A binder at this site has to cover a patch of aromatic and aliphatic side chains while also accommodating the exposed backbone and arginines of the neighbouring loops. The target is a bacterial radical SAM protein, possibly just one domain of it, and the binder is a 121-residue nanobody.

Target sequence: MEPRAARPERRLEAMAALARAGVPVGVLIGPVVPGLNDAEIPRILEAAGRAGARSASWVLLRLPKPVDELFDAWLAQHYPERRERVLGRIREVRAGRLSDAKFHRRQRGQGEYAEQIAQLFAVSARKHGLDGPLPPLSTASFRRPPRAGEQLRLL

Starting nanobody: EVQLVESGGRLVRTGGSLRLSCAASGFTDFVLLIGWFRQAPGKEREVVAAIFSFSPPPWHADFVKGRFTISRDNAKNTVYLQMNSLKPEDTAVYYCAAFWLSLGGGYSDYWGQGTQVTVSS

Co-folded model of the target and the binder:
Amino acid sequence: MEPRAARPERRLEAMAALARAGVPVGVLIGPVVPGLNDAEIPRILEAAGRAGARSASWVLLRLPKPVDELFDAWLAQHYPERRERVLGRIREVRAGRLSDAKFHRRQRGQGEYAEQIAQLFAVSARKHGLDGPLPPLSTASFRRPPRAGEQLRLL
Amino acid sequence: EVQLVESGGRLVRTGGSLRLSCAASGFTDFVLLIGWFRQAPGKEREVVAAIFSFSPPPWHADFVKGRFTISRDNAKNTVYLQMNSLKPEDTAVYYCAAFWLSLGGGYSDYWGQGTQVTVSS
Repeated sequence: MEPRAARPERRLEAMAALARAGVPVGVLIGPVVPGLNDAEIPRILEAAGRAGARSASWVLLRLPKPVDELFDAWLAQHYPERRERVLGRIREVRAGRLSDAKFHRRQRGQGEYAEQIAQLFAVSARKHGLDGPLPPLSTASFRRPPRAGEQLRLL
Repeated sequence: EVQLVESGGRLVRTGGSLRLSCAASGFTDFVLLIGWFRQAPGKEREVVAAIFSFSPPPWHADFVKGRFTISRDNAKNTVYLQMNSLKPEDTAVYYCAAFWLSLGGGYSDYWGQGTQVTVSS
């Protein structure tokens, strides 16, 4: 199987270069997949703070049709032991639904588990000095170097 | 504007191999998923293989598992479908599609024009 790309590490290197140049840098954590990658938030925020980021935000996974069914099949293929837990957590944060309607939904979900994710994020962001003002999210592809005032996506 | 351009479709013999390319340009917001779909004459469009942005392992449909492999070259903004052990049943128009989410809560899907793959007996 192909080795995993060190995607967050490459972005952390770019972040550090901008921070050394005195450019304000923010980070975007997402999409957060409840039960799959949410436990990594504190470690990722620590690394971002050490690399010089001063703000952070996050977004929760959203599964529009027809992507919701494909996501289920993908879990069955690669994470069969975690599948029911991940789907259960997604339904919990999405008011019992796997997918959202076409209209806007809250980026951070609803319910007790969504609040736990939000709390984990807020505490970790403050701990690592990432509670500054958010710069605009980059509209460019991940291929170009980040520019001043851009958020970097780490997940 | 987002554009997806497929290339590489052609006529091949049963058992042959083919590599499809999907060049993507004009990225915006979050890419959630990019993948390959196909539509054979008289059949509905079906998903062949896909890559989710948040995790490395790609998904492949059971009917192509072991024969087709999706991959991505981030430096070139290109997604590939390597097709081996081709069968006449693989004859279809192959489409590249990308799905992404805006931070405002909507989503968008973009489709290429398709590339024809024909597998002869």

All structures and outcomes here are predicted rather than measured, so real binding may differ. Numbering runs sequentially along each chain, without an antibody scheme.

Initially, the nanobody's CDR2 lays F52, F54 and W59 against the target helix carrying L70, F71 and W74. CDR1 reaches target L28 and R153, while CDR3 meets the loop around target R62 and P64. Each variant is compared with the parent sequence, meaning the best design up to that point.

S55A in CDR2 is expected to leave binding about the same. Alanine still rests against target W74 but cannot make serine's hydrogen bond to target Y79, which suggests that bond contributes little. The parent keeps serine.

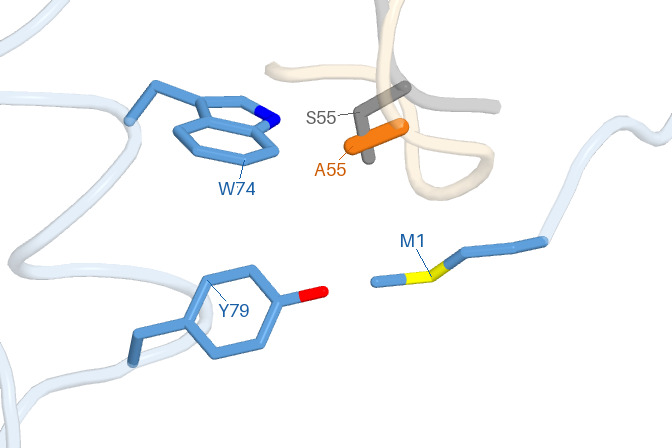
S55A beside target W74 and Y79, with the old side chain in gray, the new one in orange and target residues in blue. Each close-up shows one of several predicted models, with close polar atoms joined by dashes; only those that persist from model to model count as bonds in the text.

L33Y, P58A and L101N, one change in each CDR, are together expected to hurt. In the parent, L33 contacts target L70, P58 makes a backbone hydrogen bond with target H78, and L101 lies against target R62 and P64. The variant cannot be placed reliably, so the responsible change is unclear.

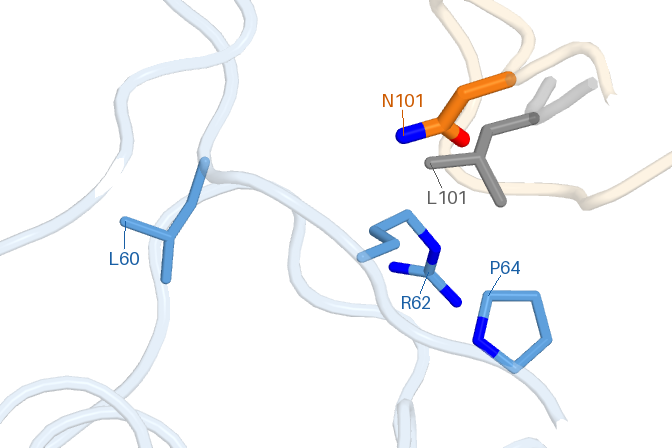
L101N with target L60, R62 and P64.

V31I in CDR1 makes no appreciable difference to predicted binding. Valine has no consistent partner, and the longer isoleucine only grazes target R153, probably burying too little surface to matter. It is not retained.

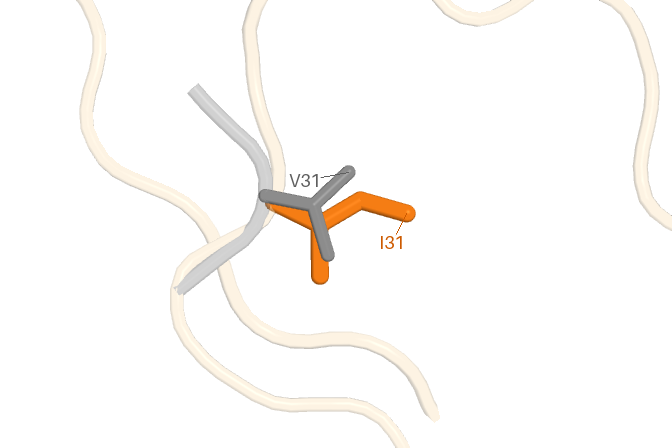
V31I, with no target residue near enough to draw.

Combining F30I and I32's introduction through L32I in CDR1 with L101Q in CDR3 is predicted to stabilize the complex. I30 keeps phenylalanine's contacts with target L28 and R153 and adds target P31 and V59, while position 32 switches from target V67 to L61. Q101 gives up leucine's contact with target P64 but hydrogen bonds to the backbone of target L60 and R62, which a hydrocarbon side chain cannot do. Better fit and polar pairing may both contribute, and all three changes enter the parent sequence.

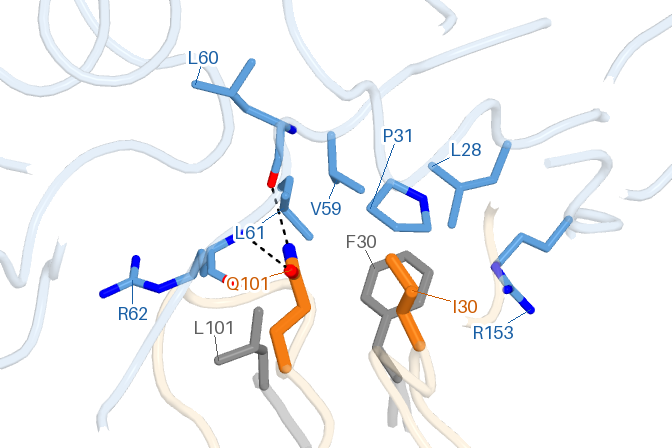
F30I and L101Q among target L28, P31, V59, L60, R62 and R153.

The variant with F52N, F54Y and L103V is expected to be a much weaker binder. In the parent, F52 covers target L70, F71 and W74, F54 nestles among target V33, L36, L61, F71 and W74, and CDR3's L103 touches target L28 and L137. No dependable binding mode emerges. Adding polarity to the hydrophobic patch is a plausible cause.

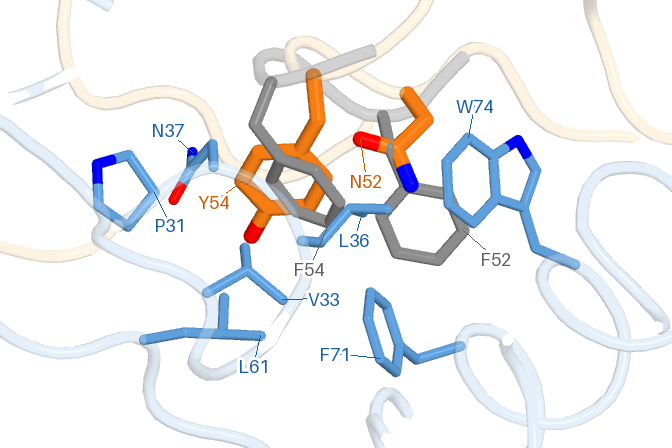
F54Y and F52N near target V33, L36, L61, F71 and W74.

G26R, F52P and G105K are predicted to destabilize the complex severely. Proline retains only target W74 from the phenylalanine's partners, letting go of L70 and F71. In CDR3, K105 loses glycine's backbone hydrogen bond to target R62, while R26 in CDR1 merely brushes target R143. Losses in both CDR2 and CDR3 probably add up.

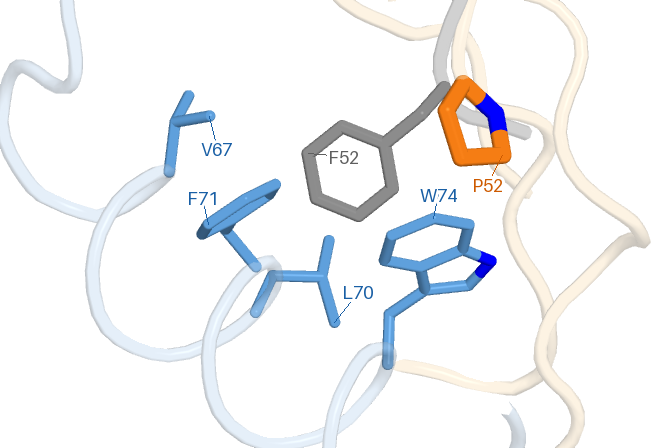
F52P facing target V67, L70, F71 and W74.

Within CDR2, F52I, P57V and P58F are expected to hurt badly. They replace the ring on the target helix and the prolines whose backbones hydrogen bond to target W74 and H78. With no trustworthy arrangement to inspect, lost aromatic packing cannot be separated from an altered loop shape.

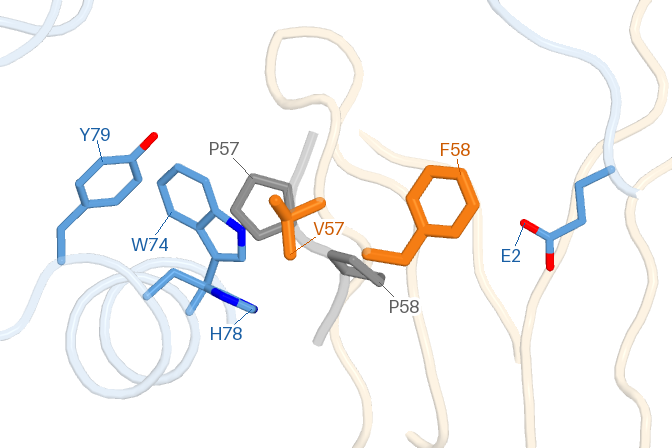
P58F and P57V alongside target W74, H78 and Y79.

A far weaker binder is expected from S55I, W59K and F99V. The parent's W59 spans target L70, A73, W74 and Q77, and its F99 in CDR3 covers target P66 and V67. Neither lysine nor valine offers a comparable flat surface, although the variant's placement is too uncertain to confirm that explanation or to judge I55.

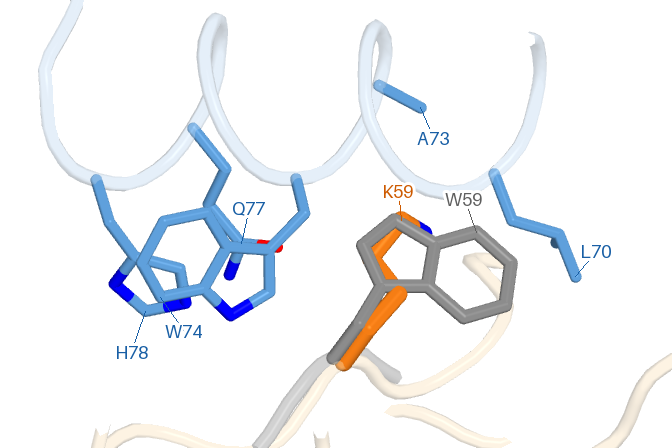
W59K against target L70, A73, W74 and Q77.

F54Y alone is predicted to destabilize the complex greatly. Tyrosine adds just a hydroxyl, yet the nanobody no longer has a well-defined position. The likely reason is that the nonpolar pocket around target V33, L61 and F71 lacks room or a suitable partner for that group.

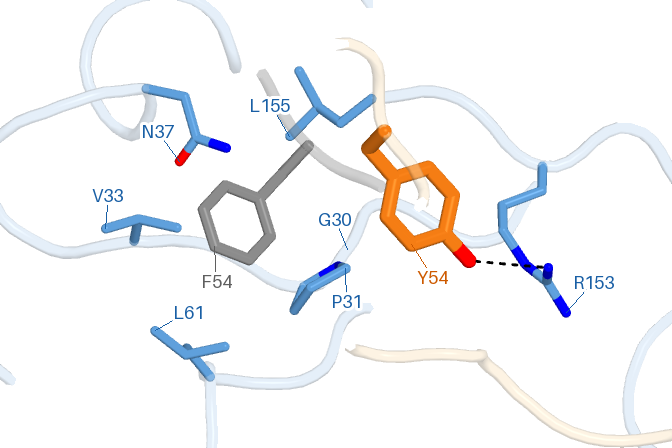
F54Y near target P31, V33, N37 and L61.

F54S is expected to hurt a great deal, and it too leaves the binding geometry unresolved. Serine is unlikely to crowd the pocket, but would leave it mostly empty. Taken with tyrosine, this suggests a need for both bulk and nonpolar character.

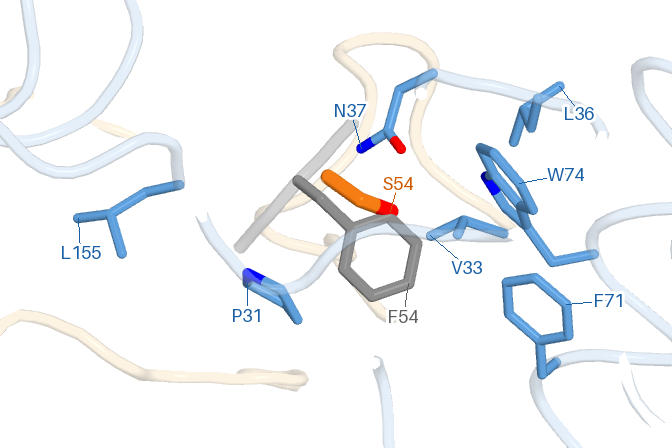
F54S with target V33, L36, F71 and W74.

G106D in CDR3 is predicted to be neutral. Like glycine, aspartate only skims target R62, and the opposite charges form no salt bridge. The parent is unchanged.

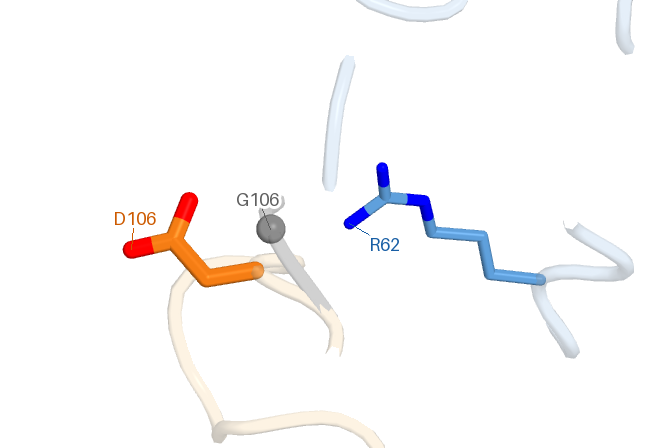
G106D next to target R62.

With P56D and P57I in CDR2, expected binding stays level. D56 forms a salt bridge with target R4, where proline had only a glancing contact with target P3. I57 preserves the backbone bond to target W74 and the packing on H78, but target Y79 loses its contacts with binder positions 55 and 57. Gains and losses may cancel, and neither change is kept.

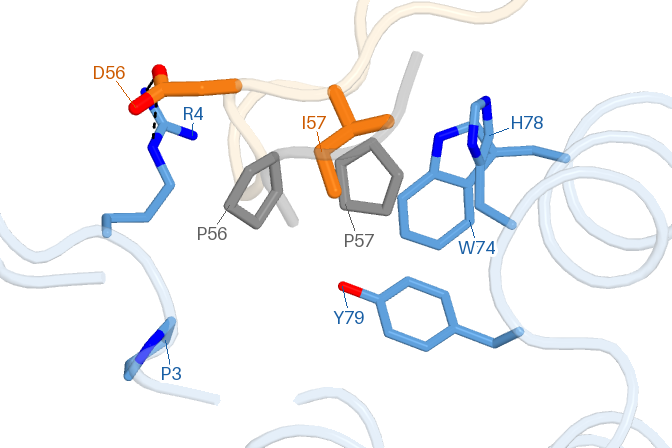
P57I and P56D near target R4, W74, H78 and Y79.

G26F, F52Q and S53A together are expected to give a much weaker binder, for which no reliable orientation is found. Binder G26 and S53 hardly engage the target in the parent, so suspicion falls on putting a polar amide where F52 meets the helix, though that change is not isolated.

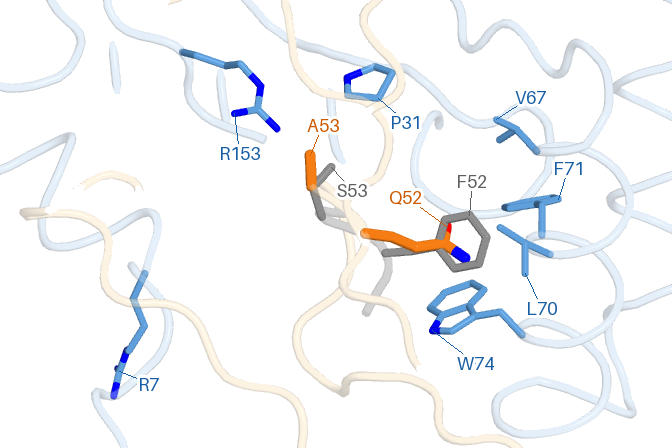
F52Q and S53A with target P31, L70, F71, W74 and R153.

Pairing F27D in CDR1 with S53D in CDR2 is expected neither to help nor to hurt. D53 gains a salt bridge to target R153, and position 27, previously without a partner, just reaches target R143. Meanwhile, binder L103 loses its backbone bond to target Q107. That loss and the cost of desolvating charges may offset the gain, and the pair is set aside.

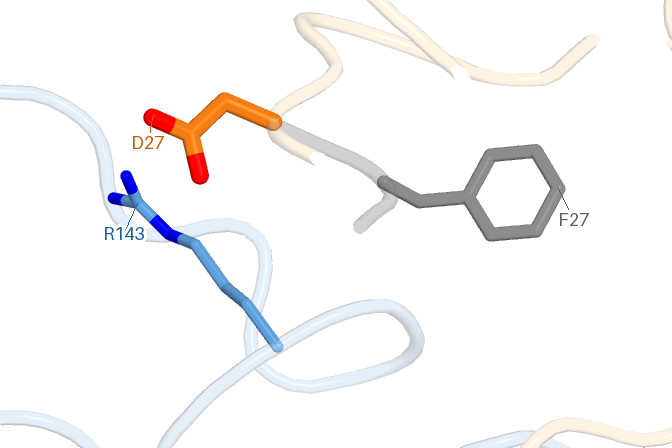
F27D beside target R143.

P56F, L103A and G105Y are predicted to destabilize the complex. F56 gains contacts with target L36, W74 and Y79, and Y105 with target R105 and Q107. However, the nanobody shifts, A103 lacks leucine's packing on target L28 and L137, and binder S55 disengages. The added rings seem not to repay what is disturbed.

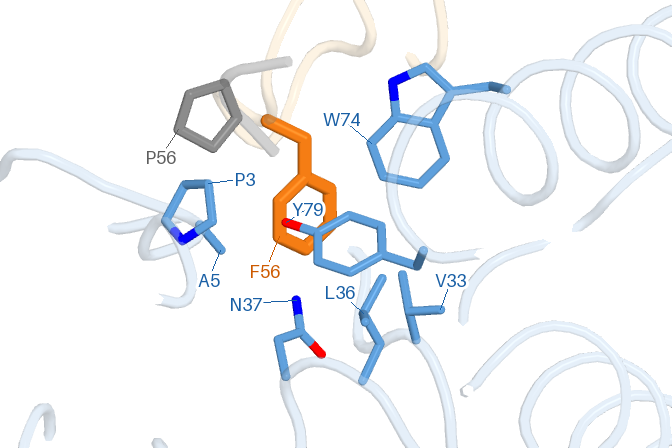
P56F among target V33, L36, W74 and Y79.

Y107T in CDR3 is expected to help. Tyrosine rests on target P64 alone, whereas threonine meets both R62 and P64, and binder F52 regains a contact with target V67. The compact, branched side chain may let the nanobody settle closer to this loop. T107 joins the parent sequence.

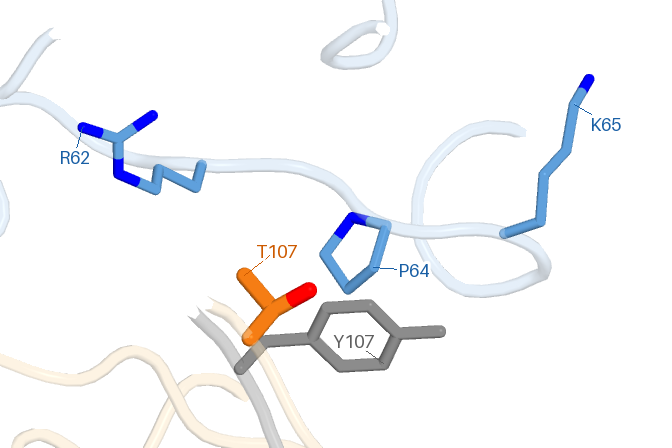
Y107T by target R62, P64 and K65.

A large destabilization is predicted for L33Y with S55M. Both larger residues find extra partners: Y33 adds target V67, and M55 packs against target L36 and Y79 in place of serine's hydrogen bond. Yet binder F52 loses target V67, and binder F54 loses target L36 and W74. The extra bulk may be prying those rings away.

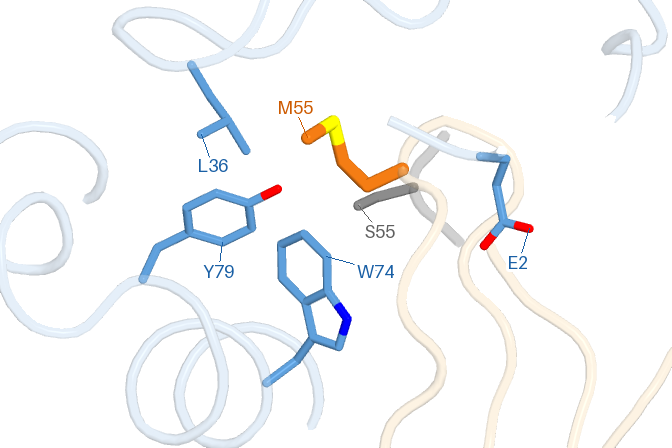
S55M near target L36, W74 and Y79.

The variant carrying V31P and P57L is expected to be a stronger binder. The binder's new P31 packs against target R153, where valine had no steady contact. L57 keeps the backbone bond to target W74 and the contact with H78 while extending to Y79, although binder S55 loses its hydrogen bond there. Either change could be responsible, and both are carried forward.

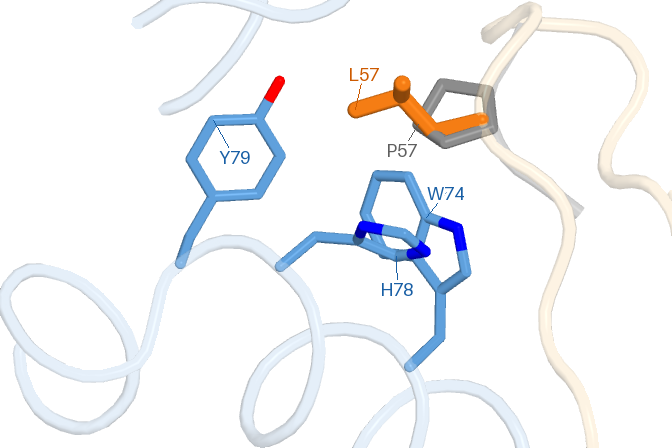
P57L alongside target W74, H78 and Y79.

The best design overall therefore carries F30I, V31P, L32I, P57L, L101Q and Y107T. Its interface is modelled with confidence, and it is expected to be a much stronger binder than the start.

Final nanobody: EVQLVESGGRLVRTGGSLRLSCAASGFTDIPILIGWFRQAPGKEREVVAAIFSFSPLPWHADFVKGRFTISRDNAKNTVYLQMNSLKPEDTAVYYCAAFWQSLGGGTSDYWGQGTQVTVSS

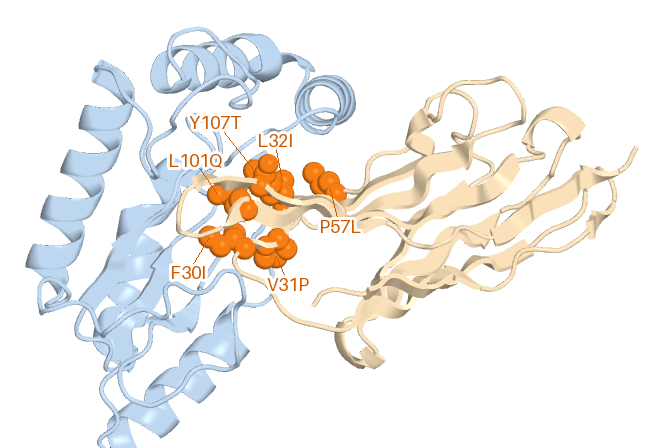
The final complex, with the target in pale blue, the binder in pale orange and side chains that differ from the start as orange spheres.

For this target, the predictions favor an aromatic core of binder F52, F54 and W59 against the helix bearing target L70, F71 and W74. Phenylalanine at 54 has the most direct support, since the others were only changed in combinations. Around that core, they favor nonpolar side chains at binder positions 30 to 33 and 57, a glutamine at 101 that can pair with the target's loop backbone, and a compact threonine at 107, the only gain traced to a single change.

They argue against polar or smaller replacements for the core rings, and against enlarging binder positions 33 and 55 together. Salt bridges at the rim bring no net predicted benefit in these variants, and extra contacts appear worthwhile only when the aromatic core stays seated.